The target is the I/LWEQ domain-containing protein of Gongylonema pulchrum.

Target sequence: MLVACKVKSDLDSRAMQRLQSAGHAVKTATEHLVHAARSAIHEDERTFIISQRMVSGIAQVMDAQEQVLRKERELIEARGKLAALNKARYERGISPSADR

Starting sequence of the minibinder: MTEEEIKKLIKIQPKIIKDVKDFLEEAKEDGVLNPKLKKFLKNLLKALKKEKEVKENLKDIYPSLKIQIELIEAFIKIIEEVLK

In silico complex, binder last:
Amino acid sequence: MLVACKVKSDLDSRAMQRLQSAGHAVKTATEHLVHAARSAIHEDERTFIISQRMVSGIAQVMDAQEQVLRKERELIEARGKLAALNKARYERGISPSADR
Amino acid sequence: MTEEEIKKLIKIQPKIIKDVKDFLEEAKEDGVLNPKLKKFLKNLLKALKKEKEVKENLKDIYPSLKIQIELIEAFIKIIEEVLK
Repeated sequence: MLVACKVKSDLDSRAMQRLQSAGHAVKTATEHLVHAARSAIHEDERTFIISQRMVSGIAQVMDAQEQVLRKERELIEARGKLAALNKARYERGISPSADR
Repeated sequence: MTEEEIKKLIKIQPKIIKDVKDFLEEAKEDGVLNPKLKKFLKNLLKALKKEKEVKENLKDIYPSLKIQIELIEAFIKIIEEVLK
């Protein structure tokens, strides 16, 4: 049980790190678009404005998705802790109805 | 963060994606997507495809990723259409 819980937690951490790296790469690519538009200083102002608005929208969606996932991880971890607590109380002979 | 705040973050994303679509289509119609910007759009497309792939691998653990993948796919399709 303890070894299996640690292995699952380590796999989740590595997968979460890969997701954070991919999200960072998206944010970096959007920032490079802004710099590319700005460095093309001889382009008309409309090119820069459209590029900046597009990048802002993508960044907002990626940030929203990161926040939702972070909260989901917190809820899953809290449910696991509650389940472990309830299991420990049951093994001490405490009535299951008291766990409700 | 409350459940209502989470629902709001999910609900706003399609509206933002539609705005991005409109901006990109306008840029394509106006001829302002020069080759340098298209190169950076291709790099962004690769990063978004990787983001989708990693989320696909995790969706059974984190159910919220199923909706997030659909929204990322919407971005991917918009950018691919503009780059045609």

All structures and binding effects described here are predicted by computation, and none has been measured in the laboratory.

With I16M and D30E, the binder's predicted hold on the target loosens greatly relative to the baseline, the best design so far, which is here the starting sequence. In the baseline, I16 on the binder's first helix rests against target G57 and V61, and D30 forms a salt bridge with target R46. Both replacements keep the chemical character of the side chain while extending its reach. The variant cannot be placed reliably on the target, so the contacts do not reveal which replacement is responsible.

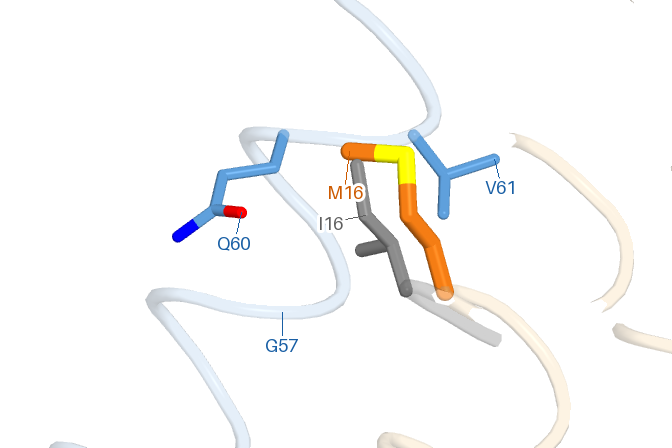
I16M beside target G57, Q60 and V61, with the old side chain in gray, the new one in orange and target residues in blue. Only one of the repeated predictions is pictured each time, with dashes for its possible hydrogen bonds; only those that persist from model to model count as bonds in the text.

The predicted effect of K55L and Y62D on binding, judged against the baseline, is a large reduction. Binder K55, on the second helix, lies against target L19 and hydrogen-bonds to Q65, while the loop residue Y62 covers target M16, L69, E72, R73 and I76. No dependable pose emerges. Leucine cannot form the side-chain hydrogen bond, and aspartate would bring a short, negative group to a partly hydrophobic patch containing target E72. Either could contribute.

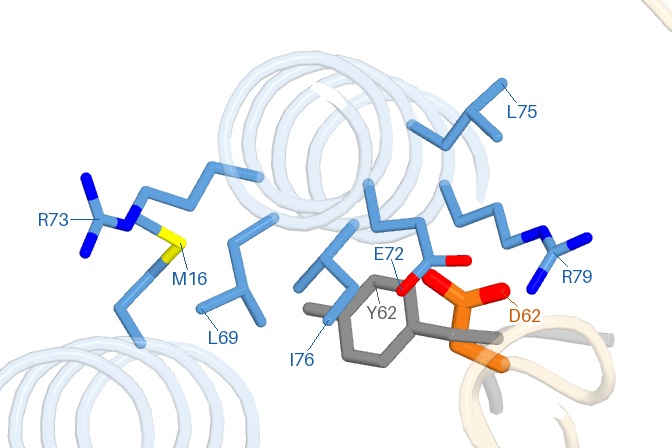
Y62D with target M16, L69, E72, R73 and I76.

Predicted binding after I16G and D30E is worse than that of the baseline, and the binder's position is again uncertain. Glycine removes the side chain that meets target G57 and V61, and it tends to destabilize helices. The shared D30E comes under suspicion, although it is not tested alone.

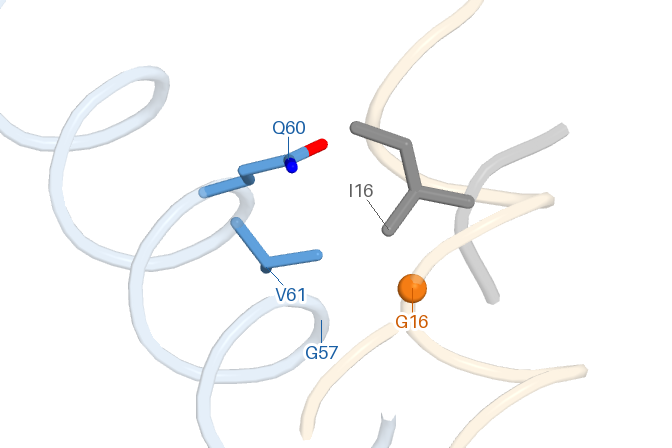
I16G with target G57, Q60 and V61.

Introducing L48M and Y62F gives a steep decline in predicted binding. Binder L48, on the second helix, ordinarily contacts target V26. Methionine remains hydrophobic but is more flexible, and phenylalanine keeps the ring of binder Y62 without its hydroxyl. With no reliable model of the complex, the contacts leave the cost of such conservative replacements unexplained.

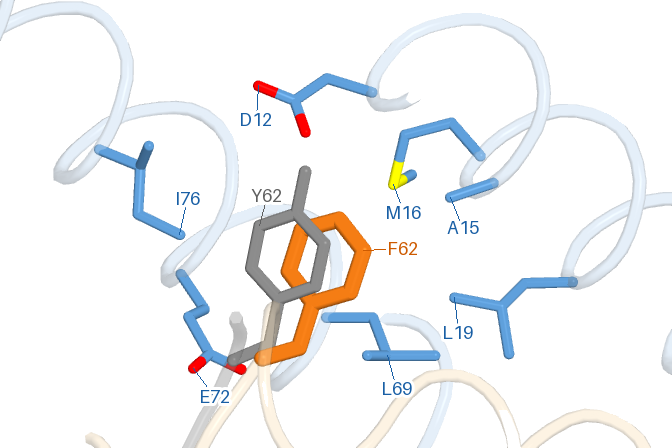
Y62F with target M16, L19, L69, E72 and I76.

The variant carrying I16D and Y62D shows far poorer predicted binding and has no well-defined pose. Both replacements put a carboxylate where a large side chain covered nonpolar surface, at target V61 in one case and target M16, L69 and I76 in the other. Burying a charge without a partner is costly, which plausibly accounts for the loss.

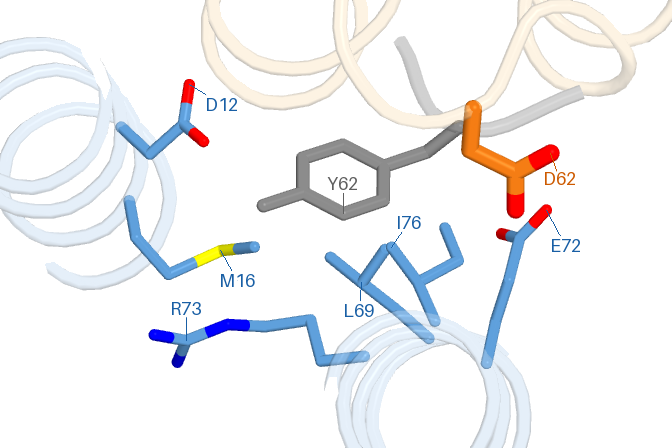
Y62D laid onto the baseline pose, with target M16, L69, E72, R73 and I76.

With K36V and L58I, the predicted hold on the target tightens. Both sites lie on the binder's second helix. Binder K36 contacts target A36 and hydrogen-bonds to S39, whereas valine only grazes that alanine. Binder L58 meets target A15 and L19, and isoleucine retains A15. Since the contacts diminish, they do not explain the gain. Both replacements enter the baseline.

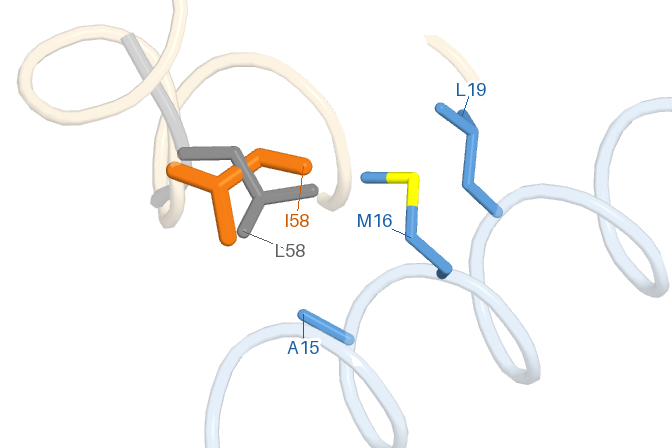
L58I with target A15, M16 and L19.

The predicted effect of L37S and I72H is a reduction in binding. Binder L37, on the second helix, sits against target A37, but the small, polar serine merely brushes target L33. On the third helix, binder I72 rests on target Q65, and histidine finds no lasting partner. The binder's first helix also loses contacts with target Q67 and K71, although new ones form elsewhere with target I50 and V26. The loss of leucine's hydrophobic bulk is one possible cause, and the baseline stands.

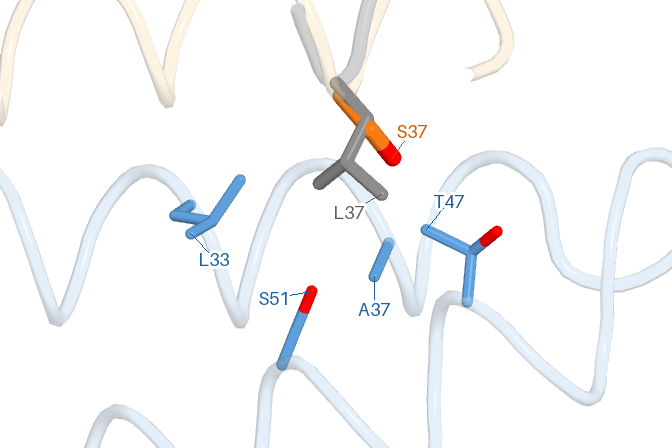
L37S with target L33, A37, T47 and S51.

Predicted binding after L44A and Q68E is much worse than that of the baseline. Binder L44, on the second helix, covers target A29 and T30, and binder Q68, on the third, hydrogen-bonds with target Q65. The variant yields no trustworthy pose. Alanine probably leaves a gap, while glutamate exchanges a neutral amide for a charge that cannot donate a side-chain hydrogen bond.

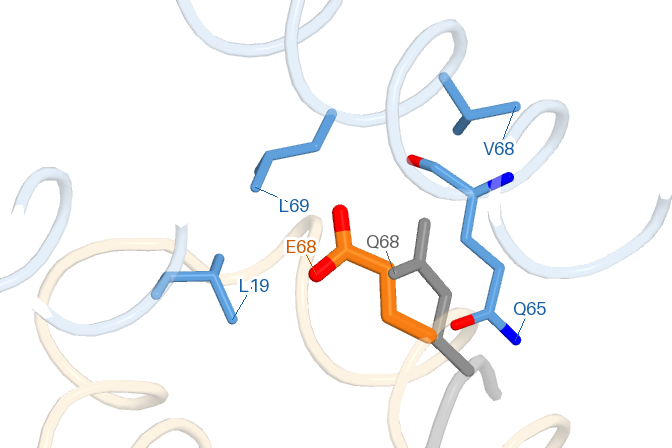
Q68E laid onto the baseline pose, with target L19, Q65, V68 and L69.

Introducing V32I and F40V produces a sharp decline in predicted binding. In the binder's first loop, isoleucine keeps the contact of V32 with target T47 but loses its backbone hydrogen bond. On the second helix, valine still reaches the partners of F40, target H32, L33 and A36, while binder L44 loses target T30. Valine offers much less surface than an aromatic ring, so the same neighbors may be covered less completely.

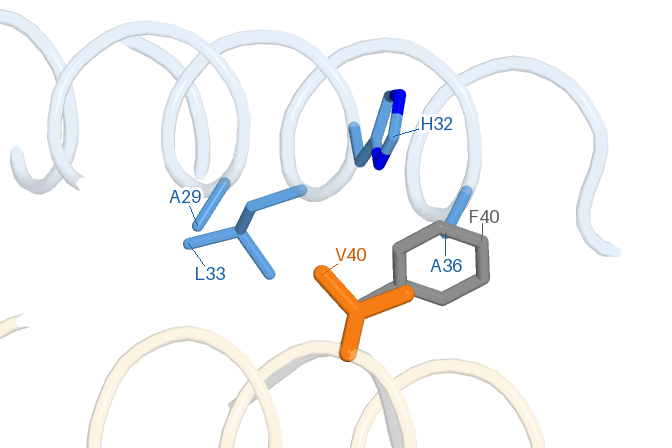
F40V with target A29, H32, L33 and A36.

The variant with N34E and F40L shows poorer predicted binding. Binder N34, in the first loop, only skims target A40, and glutamate makes no persistent contact. Leucine at binder position 40 keeps target H32 and L33 but loses A36, and contacts also shift elsewhere. Both smaller substitutes for F40 thus accompany losses, which suggests that the ring matters, though neither is tested alone.

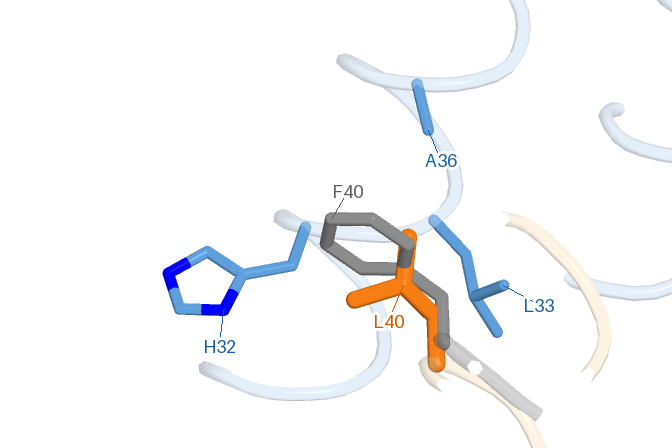
F40L with target H32, L33 and A36.

With Q13F and A27R, the predicted hold loosens drastically, and no credible pose remains. On the binder's first helix, Q13 lies against target V61 and A64 and hydrogen-bonds to Q65, while A27 meets target I50. Phenylalanine forfeits that hydrogen bond and adds bulk. Arginine may crowd the space that alanine occupies and bring positive charge toward target R46 and R53.

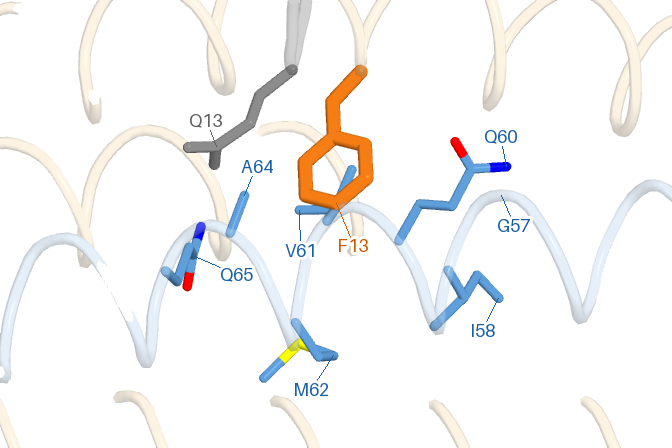
Q13F laid onto the baseline pose, with target V61, A64 and Q65.

The predicted effect of N43Q and L65Y on binding is a large reduction. Binder N43, on the second helix, has only marginal contact with target A29, whereas L65, on the third, rests on target L69. The variant's placement is unreliable. A larger, rigid tyrosine may not fit where leucine does, but the longer glutamine cannot be ruled out as a cause.

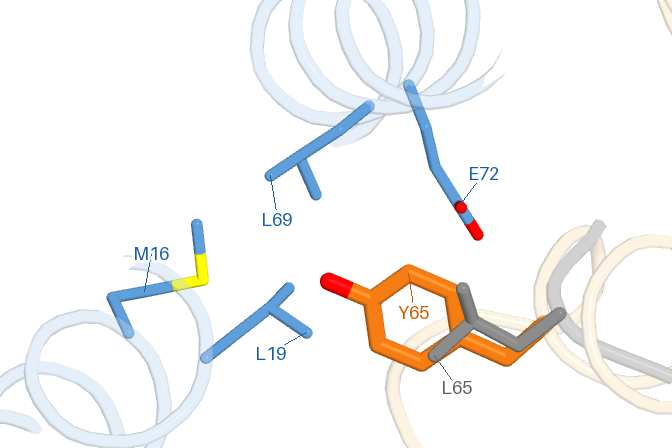
L65Y with target M16, L19, L69 and E72.

Predicted binding after N57D and I72Q is far better than that of the baseline. Binder N57, on the second helix, has no stable partner, but aspartate forms a salt bridge with target R18. Glutamine at binder position 72 retains only a light touch on target Q65. The first helix also adjusts: binder E3 meets target L75 and binder E5 pairs with target K71, while some contacts with target V61, Q67 and V68 disappear. The charge pair with R18, gained with almost no change in side-chain size, is an appealing explanation, though its share cannot be separated. Both replacements are carried forward.

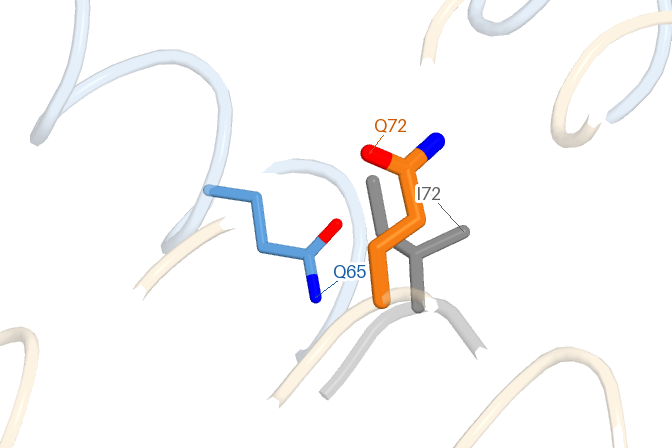
I72Q with target Q65.

Introducing I16G and D30K brings a severe decline in predicted binding. Glycine at binder position 16 scarcely reaches target V61. Lysine at position 30 still touches target I50, but the salt bridge to R46 is gone, and the start of the binder's first helix loses contacts with target K71 and L75. Reversing the charge near an arginine and stripping away hydrophobic surface probably both carry a cost.

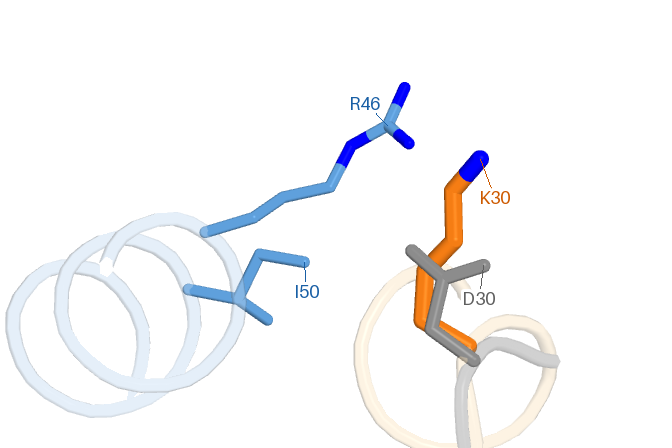
D30K with target R46 and I50.

The variant bearing L44E and P63L shows much poorer predicted binding, without a reliable pose. Binder L44 contacts target A29, and P63, at the start of the third helix, only brushes target E72. Glutamate would place a charge against nonpolar surface, and removing proline may alter how the helix begins. Together with the L44A variant, this suggests that position 44 prefers a substantial hydrophobic side chain.

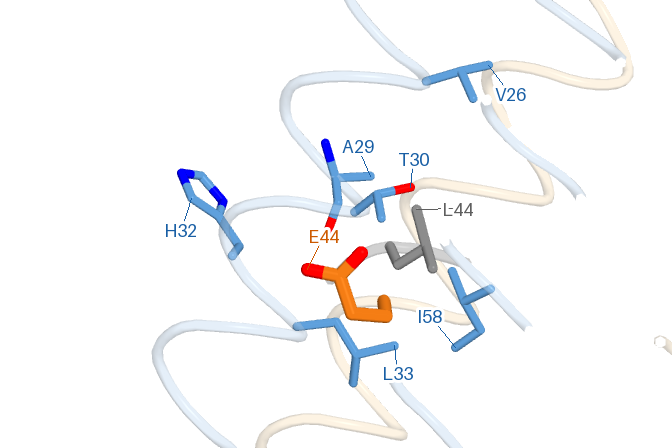
L44E with target V26, A29, T30 and L33.

With I16M and Y62M, the predicted hold tightens. At binder position 16, isoleucine in this baseline touches only target V61, whereas methionine spreads across Q60, V61 and A64. At binder position 62, methionine keeps tyrosine's contacts with target M16, E72 and I76 but gives up R73. Binder A47 also loses target A25. Flexible hydrophobic chains may suit both surfaces, and both replacements join the baseline. The earlier loss with I16M may therefore reflect its partner D30E or the different surrounding sequence.

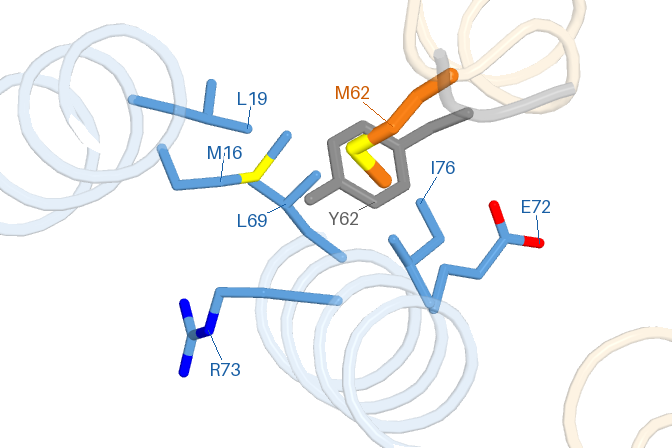
Y62M with target M16, L69, E72, R73 and I76.

The predicted effect of I17V and Q68N on binding is essentially neutral. Valine preserves the contact of binder I17, on the first helix, with target V61. Binder Q68 now lies against target V68 and L69, and the shorter asparagine only grazes target Q65 and L69. Gains and losses elsewhere may offset one another, and neither replacement is kept.

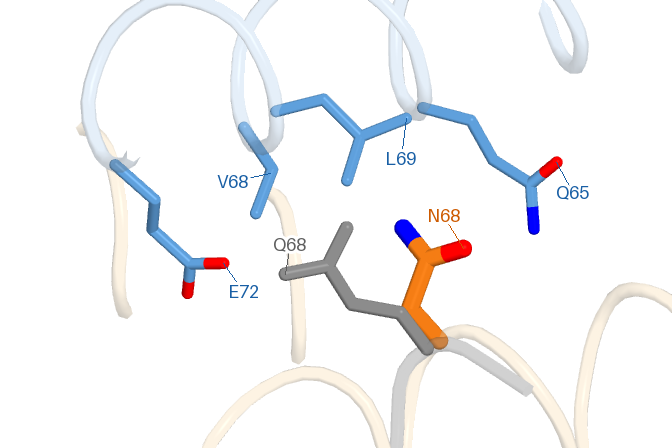
Q68N with target Q65, V68, L69 and E72.

Predicted binding after F23K and Q68E is far worse than that of the baseline. Lysine keeps the contacts of binder F23, on the first helix, with target R53 and M54, but sets a positive charge beside the arginine. Glutamate at binder position 68 likewise keeps target V68 and L69 while sitting close to the negative E72. Binder D30 also loses its salt bridge to target R46. Repulsion at either site could outweigh the retained packing.

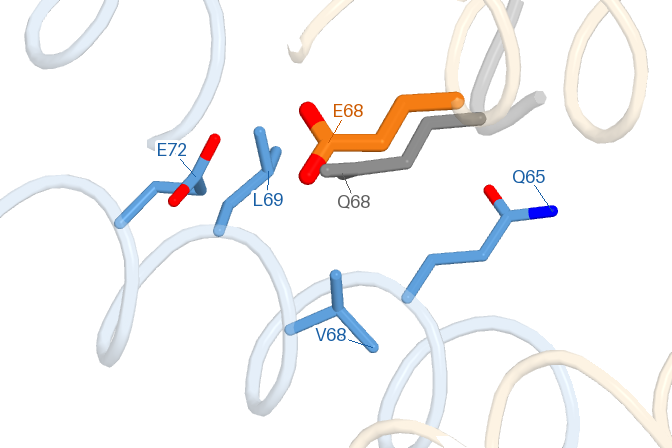
Q68E with target Q65, V68, L69 and E72.

Introducing L24M and Q68S gives no appreciable shift in predicted binding. Methionine maintains the contact of binder L24, on the first helix, with target M54. Serine at binder position 68 trades packing against target V68 and L69 for a hydrogen bond to target E72, which binder M62 no longer touches. The position thus appears to accept several neutral polar residues, whereas both variants with glutamate there fare badly. The baseline is unchanged.

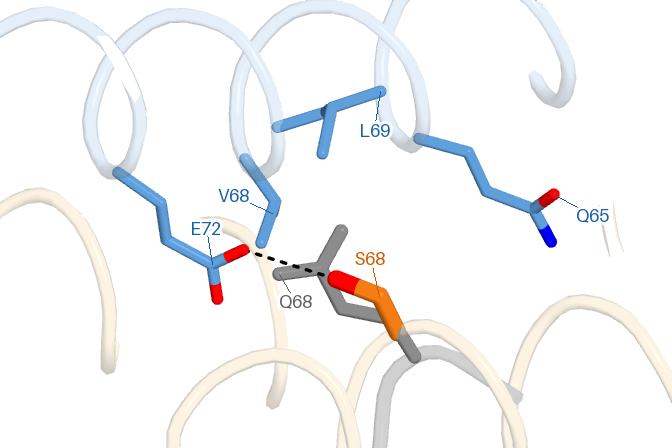
Q68S with target Q65, V68, L69 and E72.

The best design overall carries I16M, K36V, N57D, L58I, Y62M and I72Q. It is predicted to bind far better than the starting design, with a confidently modelled interface.

Final sequence: MTEEEIKKLIKIQPKMIKDVKDFLEEAKEDGVLNPVLKKFLKNLLKALKKEKEVKEDIKDIMPSLKIQIELQEAFIKIIEEVLK

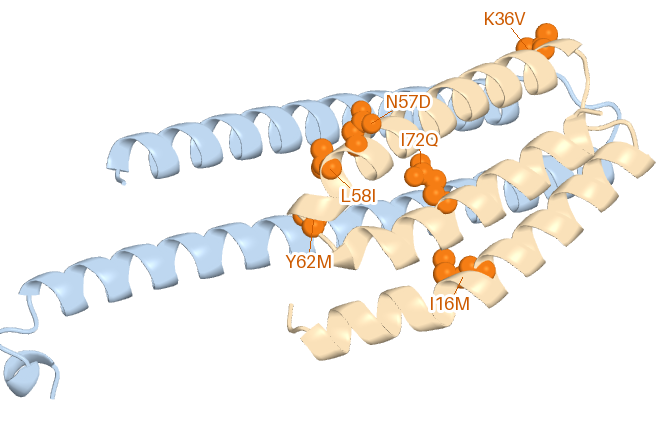
The final complex, with the target in pale blue, the binder in pale orange and the side chains that differ from the start as orange spheres.

For this target, the predictions favor extended hydrophobic coverage of its helices, although the pairing of replacements makes each single-position preference an inference. The favored binder has methionine at position 16 over target Q60, V61 and A64, and methionine at 62 over target M16 and I76. It keeps phenylalanine at 23 against target R53 and M54, phenylalanine at 40 against target H32, L33 and A36, and leucines at 37 and 44 against target A37 and A29, respectively. Among polar side chains, the predictions favor aspartates at binder positions 30 and 57, facing target R46 and R18, glutamine at 13 to hydrogen-bond with target Q65, and a neutral residue at 68. They disfavor markedly shrinking the hydrophobic anchors, placing charge at binder positions 16, 44 or 62, adding bulk at 13, 27 or 65, and bringing like charges close to target R46, R53 or E72.